The starting design was a 94-residue helical minibinder, set against a DUF2795 domain-containing protein from a Chloroflexota bacterium. All structures and binding effects described here were computed, and none was measured.

Target: MRLALPPGMQELDQSAVASQFVKDLVYPVAKADVLREAGEAKLADEIVASLQRLPERTFEDAADLTQALNDTA

Starting design: SARRRLRRAIRILRRRIQRFKRRIKRLKREVERKGLSALDRPVSILFGVVDNLELLYIALRRRTQPRAAARSARKLQRKLRAAIEALESVIAAA

The two are predicted to dock like this:
Amino acid sequence: MRLALPPGMQELDQSAVASQFVKDLVYPVAKADVLREAGEAKLADEIVASLQRLPERTFEDAADLTQALNDTA
Amino acid sequence: SARRRLRRAIRILRRRIQRFKRRIKRLKREVERKGLSALDRPVSILFGVVDNLELLYIALRRRTQPRAAARSARKLQRKLRAAIEALESVIAAA
């Protein structure tokens, strides 16, 4: 391989994919609907696992859901 | 005071997000100029990470318990900065 990729790029990729998914949801959204949408979008198992750790509540907007995901990590 | 420290942290984060955006845009132009298509995906990932930082910035402004958002933003900034620096180095050597 002639070009070396930055270390930790896979973790950053997962962060970027998760943020795009979160931005594309229609709010307000309950956890159950977040998980349903994640399944329909066929998100990677690692991202789905993170979403499963969310508290059982309704999220007001993308920032609310993002904060909740980071609080559970 | 805690409120003054929080307002300062919010201002710093906003400025850093704008600086990250400018650095990544420069990387994108260099990747295009040098024809380094293998780096298109890494550059796209960096823009997505900045989007995550923007969401944390909004969350930081809205929450009564901002410590978790601030910790997450600091961790993500460090990883993003390291990745940008690594990518800059790869592009310069190409």
């Amino acid at each position: 391989m002639r070009l070396a990729l930055p270390p930790g790029m896979q973790e950053l990729d997962q962060s970027a994919v998760a943020s795009q998914f979160v931005k594309d949801l229609v709010y307000p959204v309950a956890k159950a609907d977040v998980l349903r949408e994640a399944g329909e979008a066929k998100l990677a198992d690692e991202i789905v696992a993170s979403l499963q750790r969310l508290p059982e509540r309704t999220f007001e907007d993308a920032a609310d859901l993002t904060q909740a995901l980071n609080d559970t990590a | 005071s805690a409120r003054r420290r929080l307002r300062r942290a919010i201002r710093i984060l906003r400025r850093r997000i704008q600086r990250f955006k400018r650095r990544i845009k420069r990387l994108k132009r260099e990747v295009e100029r040098k024809g380094l298509s293998a780096l298109d995906r890494p550059v796209s990932i960096l823009f997505g990470v900045v989007d995550n930082l923007e969401l944390l910035y909004i969350a930081l402004r809205r929450r009564t318990q901002p410590r978790a958002a601030a910790r997450s933003a600091r961790k993500l900034q460090r990883k993003l900065r390291a990745a940008i620096e690594a990518l800059e180095s790869v592009i310069a050597a190409a």

The binder lay with its second helix across two target helices. Its P42, I45 and V49 covered a hydrophobic patch around target M9 and L12, while L55, L56, I58 and A59 met the target helix running from A62 to N70. Binder L39, A86, L87 and V90 held the target's N-terminal loop at L3 and P6. Salt bridges joined binder R41, D51, R62 and K79 to target D13, K23, D61 and E11, respectively.

The first mutant changed I to E at position 10, and the predicted outcome for binding was no change. Neither side chain at this first-helix position made steady contact with the target, and the mutation was not kept.

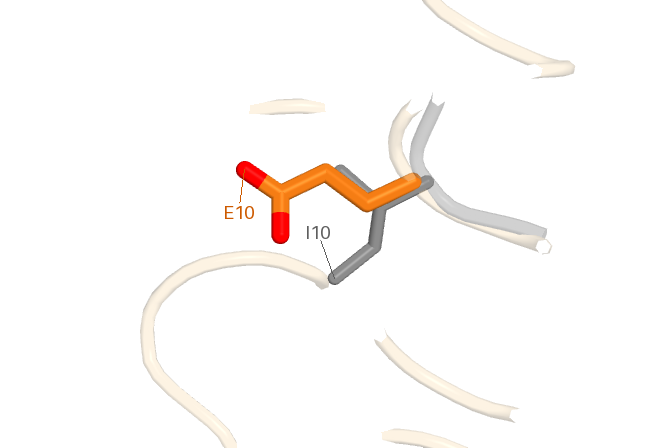
I to E at position 10, with no target residue near enough to draw; close-ups show the old side chain in gray, the new in orange and target residues in blue. Throughout, dashed lines are the polar contacts of just the one model drawn; only those that persist from model to model count as bonds in the text.

After L to V at position 39 and V to I at position 49, predicted affinity decreased relative to the best design so far. V39 still packed against target L3. I49 reached beyond target L12 to S15 and A16, but binder N52 lost its packing on target S19. The extra bulk may have nudged the helices apart, though the mutations were not separated.

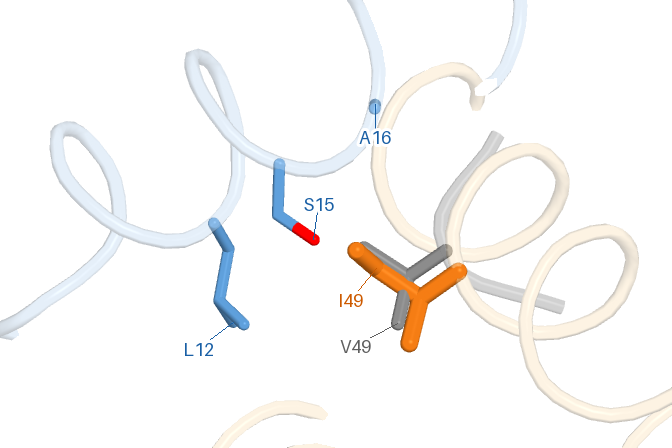
V to I at position 49, with target L12, S15 and A16.

The mutant with A to Y at position 38 and K to Y at position 79 was predicted to bind far worse. Y38 only grazed target L3, and binder L39 lost its hold there. Y79 packed on target L12, giving up the lysine's salt bridge and packing with E11. Either rigid ring could have been hard to accommodate.

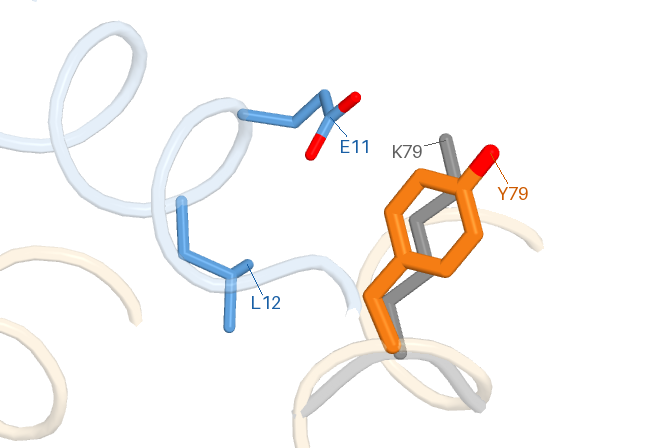
K to Y at position 79, with target E11 and L12.

With L to V at position 46 and L to Y at position 87, predicted affinity sank far below the best design so far. L46 had lightly touched target M9 and L12, and L87 had packed against target P6. The mutant could not be placed reliably on the target, so there were no new contacts to interpret.

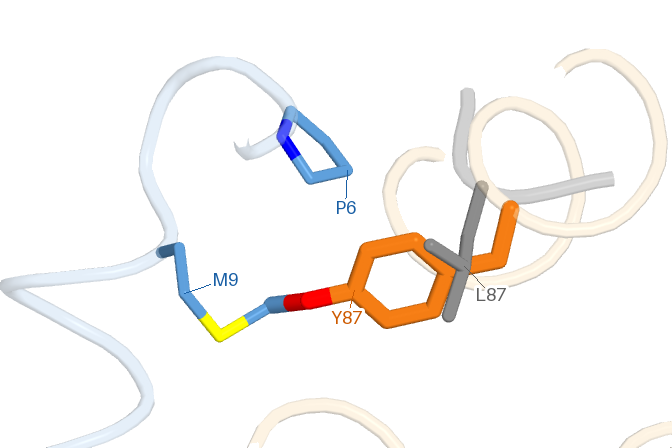
L to Y at position 87, with target P6 and M9.

The next mutant changed L to M at positions 56 and K to M at position 79, and predicted binding held level. M56 sat more loosely on target T66 and N70. M79 packed against target G8, E11 and L12, while binder K75 took over the E11 salt bridge and binder Q65 reached target D71. These gains may have offset the losses, and K79 was evidently replaceable. Neither mutation was kept.

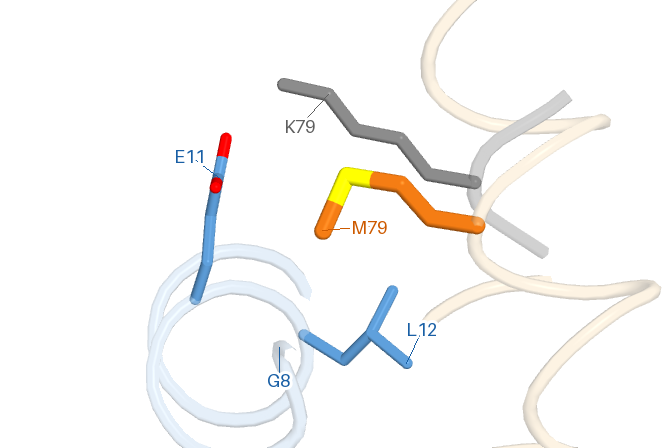
K to M at position 79, with target G8, E11 and L12.

Following A to V at position 59 and R to K at position 63, predicted affinity increased. V59 kept alanine's contacts with target A63 and Q67 and added T66, plausibly filling spare room against that helix. K63, in the binder's loop, lost arginine's faint contact with target D64. Binder T64 gained a backbone hydrogen bond to target Q67, and binder S72 switched from packing to hydrogen bonding with target N70. Both mutations were carried forward.

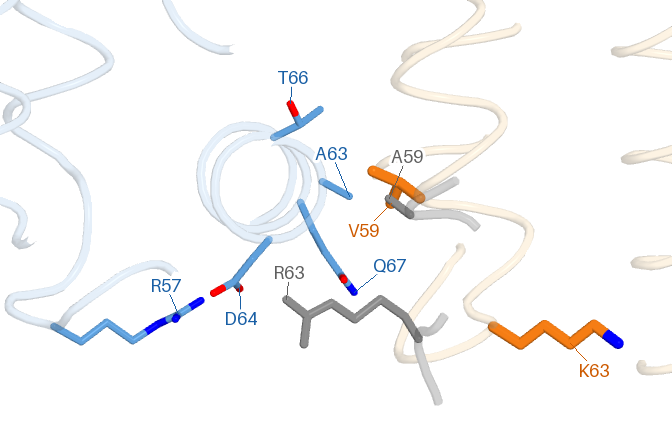
A to V at position 59 and R to K at position 63, with target R57, A63, D64, T66 and Q67.

The mutant with A to L at position 69 and L to E at position 87 bound far worse in the prediction. L69 lost alanine's light touch on target N70, and E87 left target P6, whose nonpolar ring is a poor partner for a carboxylate. The binder shifted, making new contacts with target L5 and S19 but losing the hydrogen bonds from its T64 and S72 and the packing of its L55 on target T66.

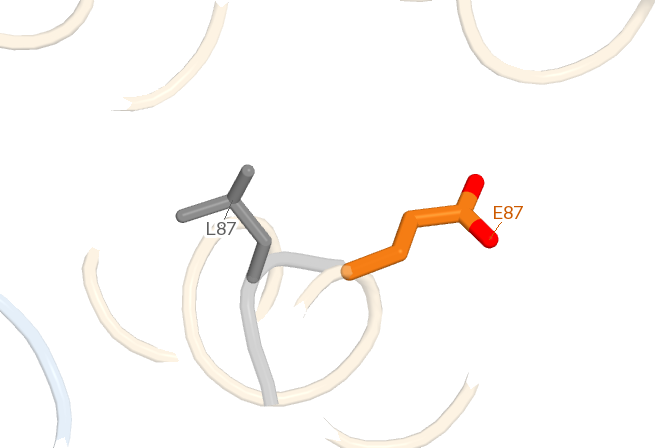
L to E at position 87, with the old binder laid onto the new pose and no target residue near enough to draw.

With T to V at position 64 and L to V at position 76, modelled affinity fell below the best design so far. T64 had hydrogen bonded to target Q67 through backbone and side chain, whereas valine, lacking the hydroxyl, merely brushed it. The shorter V76 lost weak contacts with target L12 and S15. Either loss could have contributed.

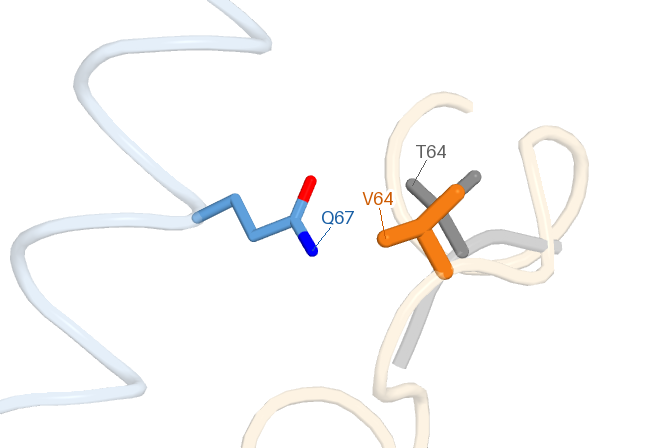
T to V at position 64, with target Q67.

A single mutation, Q to K at position 65, brought no change in predicted binding and was set aside. This loop residue kept its hydrogen bond to target Q67, which ran through the backbone and so needed no particular side chain.

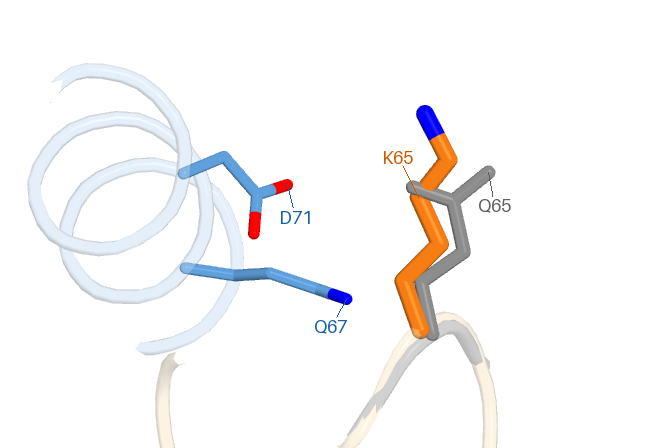
Q to K at position 65, with target Q67 and D71.

After G to W at position 48, predicted affinity decreased sharply. Glycine had lain just against target A16 and S19, and the mutant had no dependable binding arrangement. The helices probably approached too closely there to admit an indole ring.

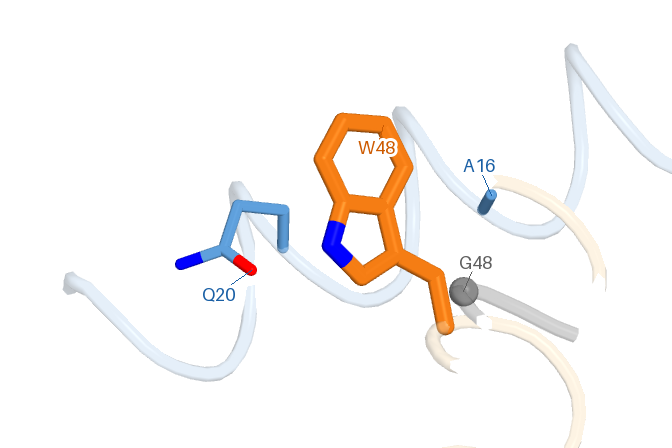
G to W at position 48, with target A16 and Q20.

The mutant with E to A at position 30 was predicted to bind about as well as the best design so far. This first-helix position had no lasting target contact before or after, and the glutamate was retained.

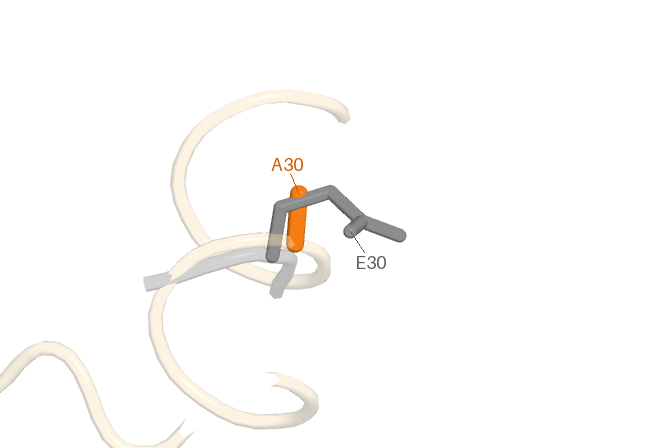
E to A at position 30, with no target residue near enough to draw.

With N to H at position 52, predicted affinity rose above the best design so far. Histidine preserved asparagine's hydrogen bond to target S15 and its packing on S19, and binder G48 gained a backbone hydrogen bond to target S19. The polar ring may have seated this stretch of helix more snugly. H52 was carried forward.

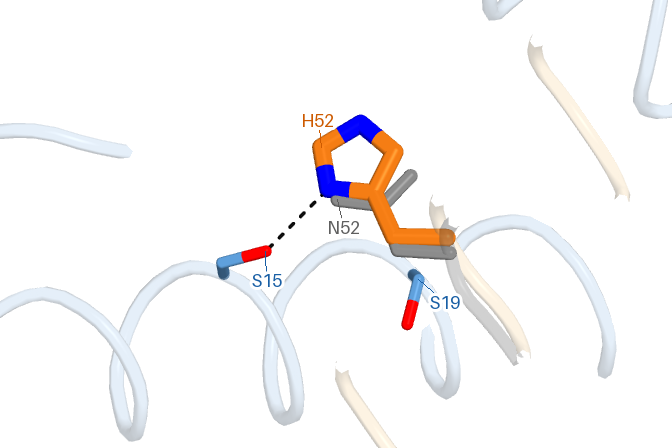
N to H at position 52, with target S15 and S19.

Changing R to P at position 41 and G to S at position 48 led to a predicted decline. Proline gave up the salt bridge to target D13. S48 packed against target A16, but the backbone hydrogen bond to S19 disappeared. This again suggested little room at position 48, although the lost charge pair could also explain the result.

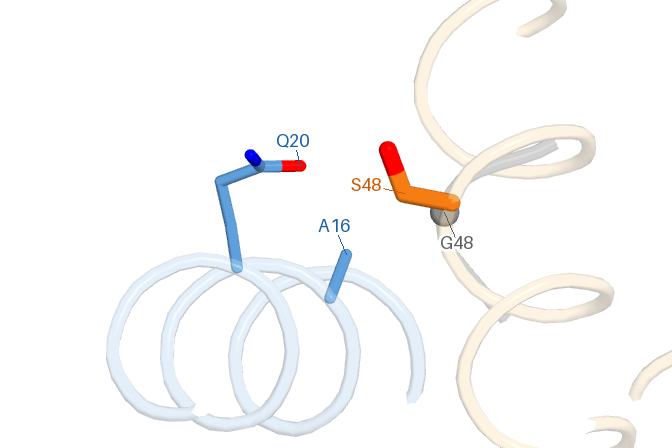
G to S at position 48, with target A16 and Q20.

Following L to P at position 46 and Q to T at position 65, computed affinity decreased steeply, and no convincing complex emerged. L46 had skimmed target M9 and L12, and Q65 had skimmed target Q67 and D71. Proline was the likelier cause, since it breaks backbone hydrogen bonding within a helix, here the main binding one.

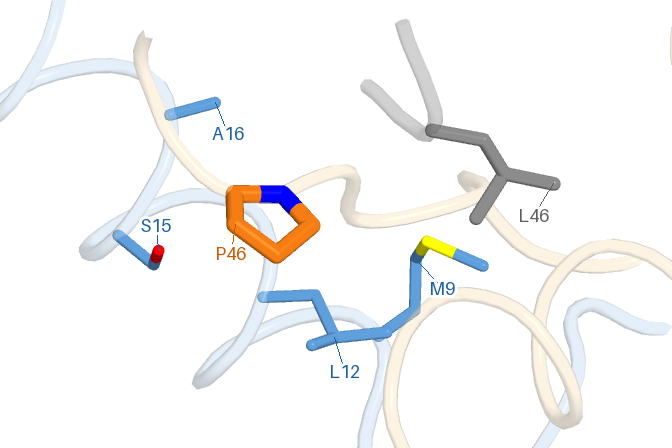
L to P at position 46, with the mutant laid onto the earlier design's pose beside target M9, L12, S15 and A16.

The mutant with L to F at position 46 and I to E at position 58 was predicted to bind better. F46 packed against target M9, which leucine had only grazed, and aromatic rings pair well with methionine. E58 eased away from target A63, while binder L55 gained target V22. Fuller hydrophobic packing was a plausible explanation, but neither mutation was tested alone. Both were carried forward.

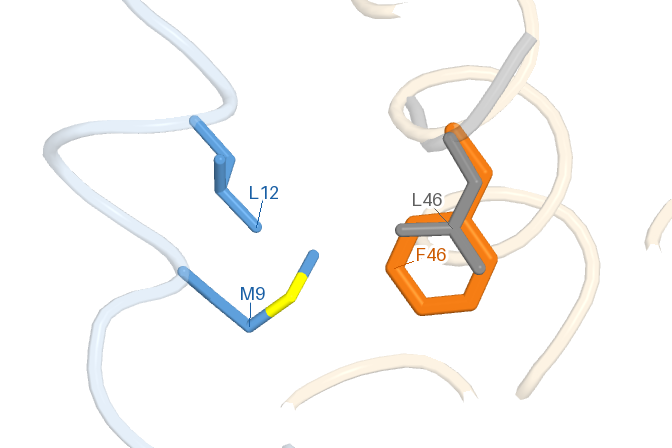
L to F at position 46, with target M9 and L12.

With Q to K at position 65 and A to T at position 69, predicted affinity stayed roughly level. K65 traded the backbone bond to target Q67 for packing and a salt bridge with target D71. T69, like alanine, hardly reached target N70, and binder A68 lost its packing there. The new charge pair brought no net benefit, and neither mutation was kept.

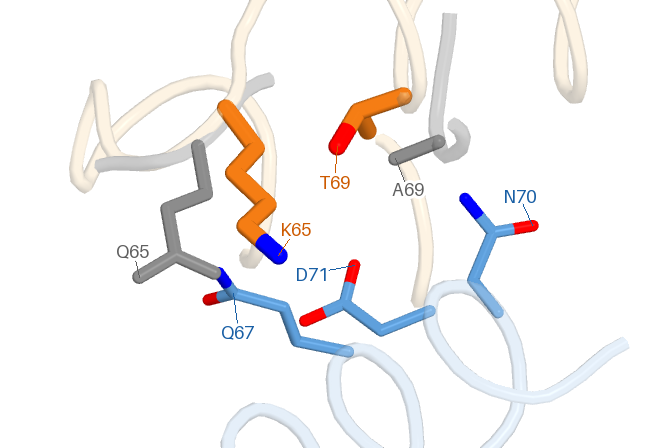
Q to K at position 65 and A to T at position 69, with target Q67, N70 and D71.

Changing V to A at position 59 and R to K at position 62 gave a decline in predicted binding. A59 held target Q67 but lost A63 and T66. K62 kept the salt bridge to target D61 but no longer packed on A63. Nearby contacts rearranged: binder H52 replaced S72 in hydrogen bonding to target N70, and binder L55 left target V22. Reduced coverage of target A63 may have mattered, in keeping with the earlier gain that included V59.

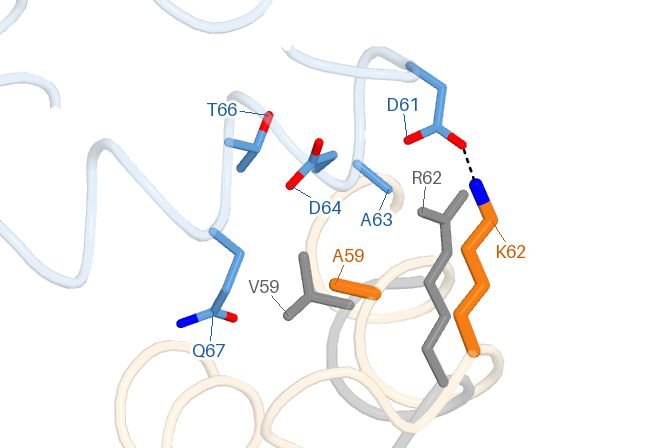
V to A at position 59 and R to K at position 62, with target D61, A63, D64, T66 and Q67.

After Q to K at position 65 and A to G at position 83, predicted affinity was maintained. K65 only brushed target Q67 and D71, and G83 lost alanine's faint contacts with target P6 and M9. Binder F46 gained target L12, while binder L39, P42 and A86 lost their packing on the target's N-terminal loop. The contacts did not explain why this cost so little. Neither mutation was kept.

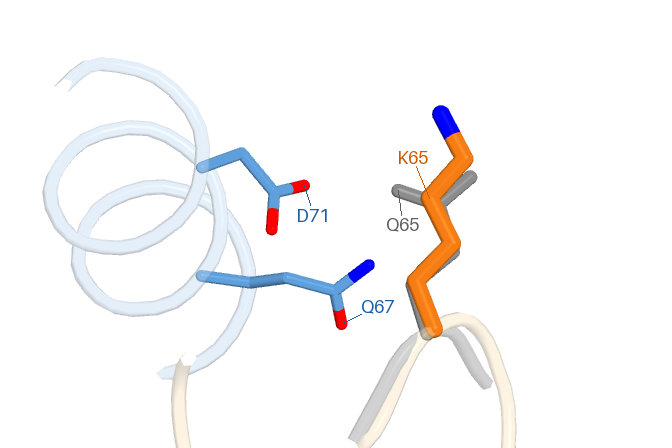
Q to K at position 65, with target Q67 and D71.

The best design overall carried F46, H52, E58, V59 and K63. It had a confidently modelled interface and was predicted to bind far better than the start.

Final design: SARRRLRRAIRILRRRIQRFKRRIKRLKREVERKGLSALDRPVSIFFGVVDHLELLYEVLRRKTQPRAAARSARKLQRKLRAAIEALESVIAAA

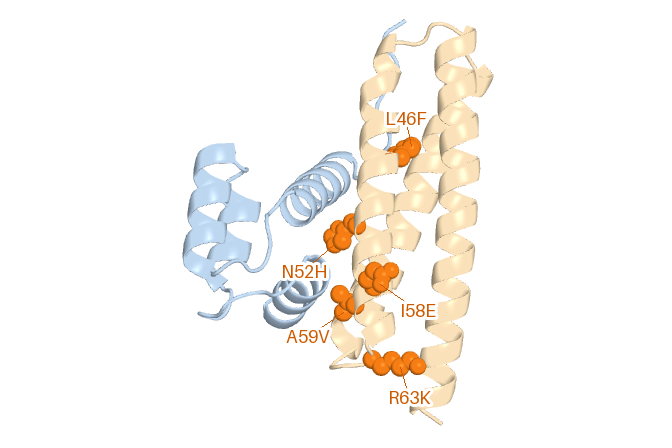
The final complex, with the target in pale blue, the binder in pale orange and side chains that differ from the start as orange spheres.

The predictions favored a binder whose second helix fitted closely against the target. Hydrophobic I45, F46 and V49 covered target M9 and L12, and L55 and V59 filled the surface around target V22, A63 and T66. Between them, the favored residues were glycine at position 48 and histidine at position 52, facing target S15 and S19. Around this core, nonpolar L39, L87 and V90 held the target's N-terminal loop, T64 and S72 hydrogen bonded to target Q67 and N70, and R41, D51 and R62 complemented target charges.

The clearest thing to avoid was bulk at binder position 48. Paired mutations also argued, less directly, against proline in the second helix, valine at position 46, tyrosine or glutamate at position 87, and loss of the hydroxyl at position 64. Substitutions at positions 10 and 30, lysine at position 65 and methionine at position 79 offered no predicted advantage.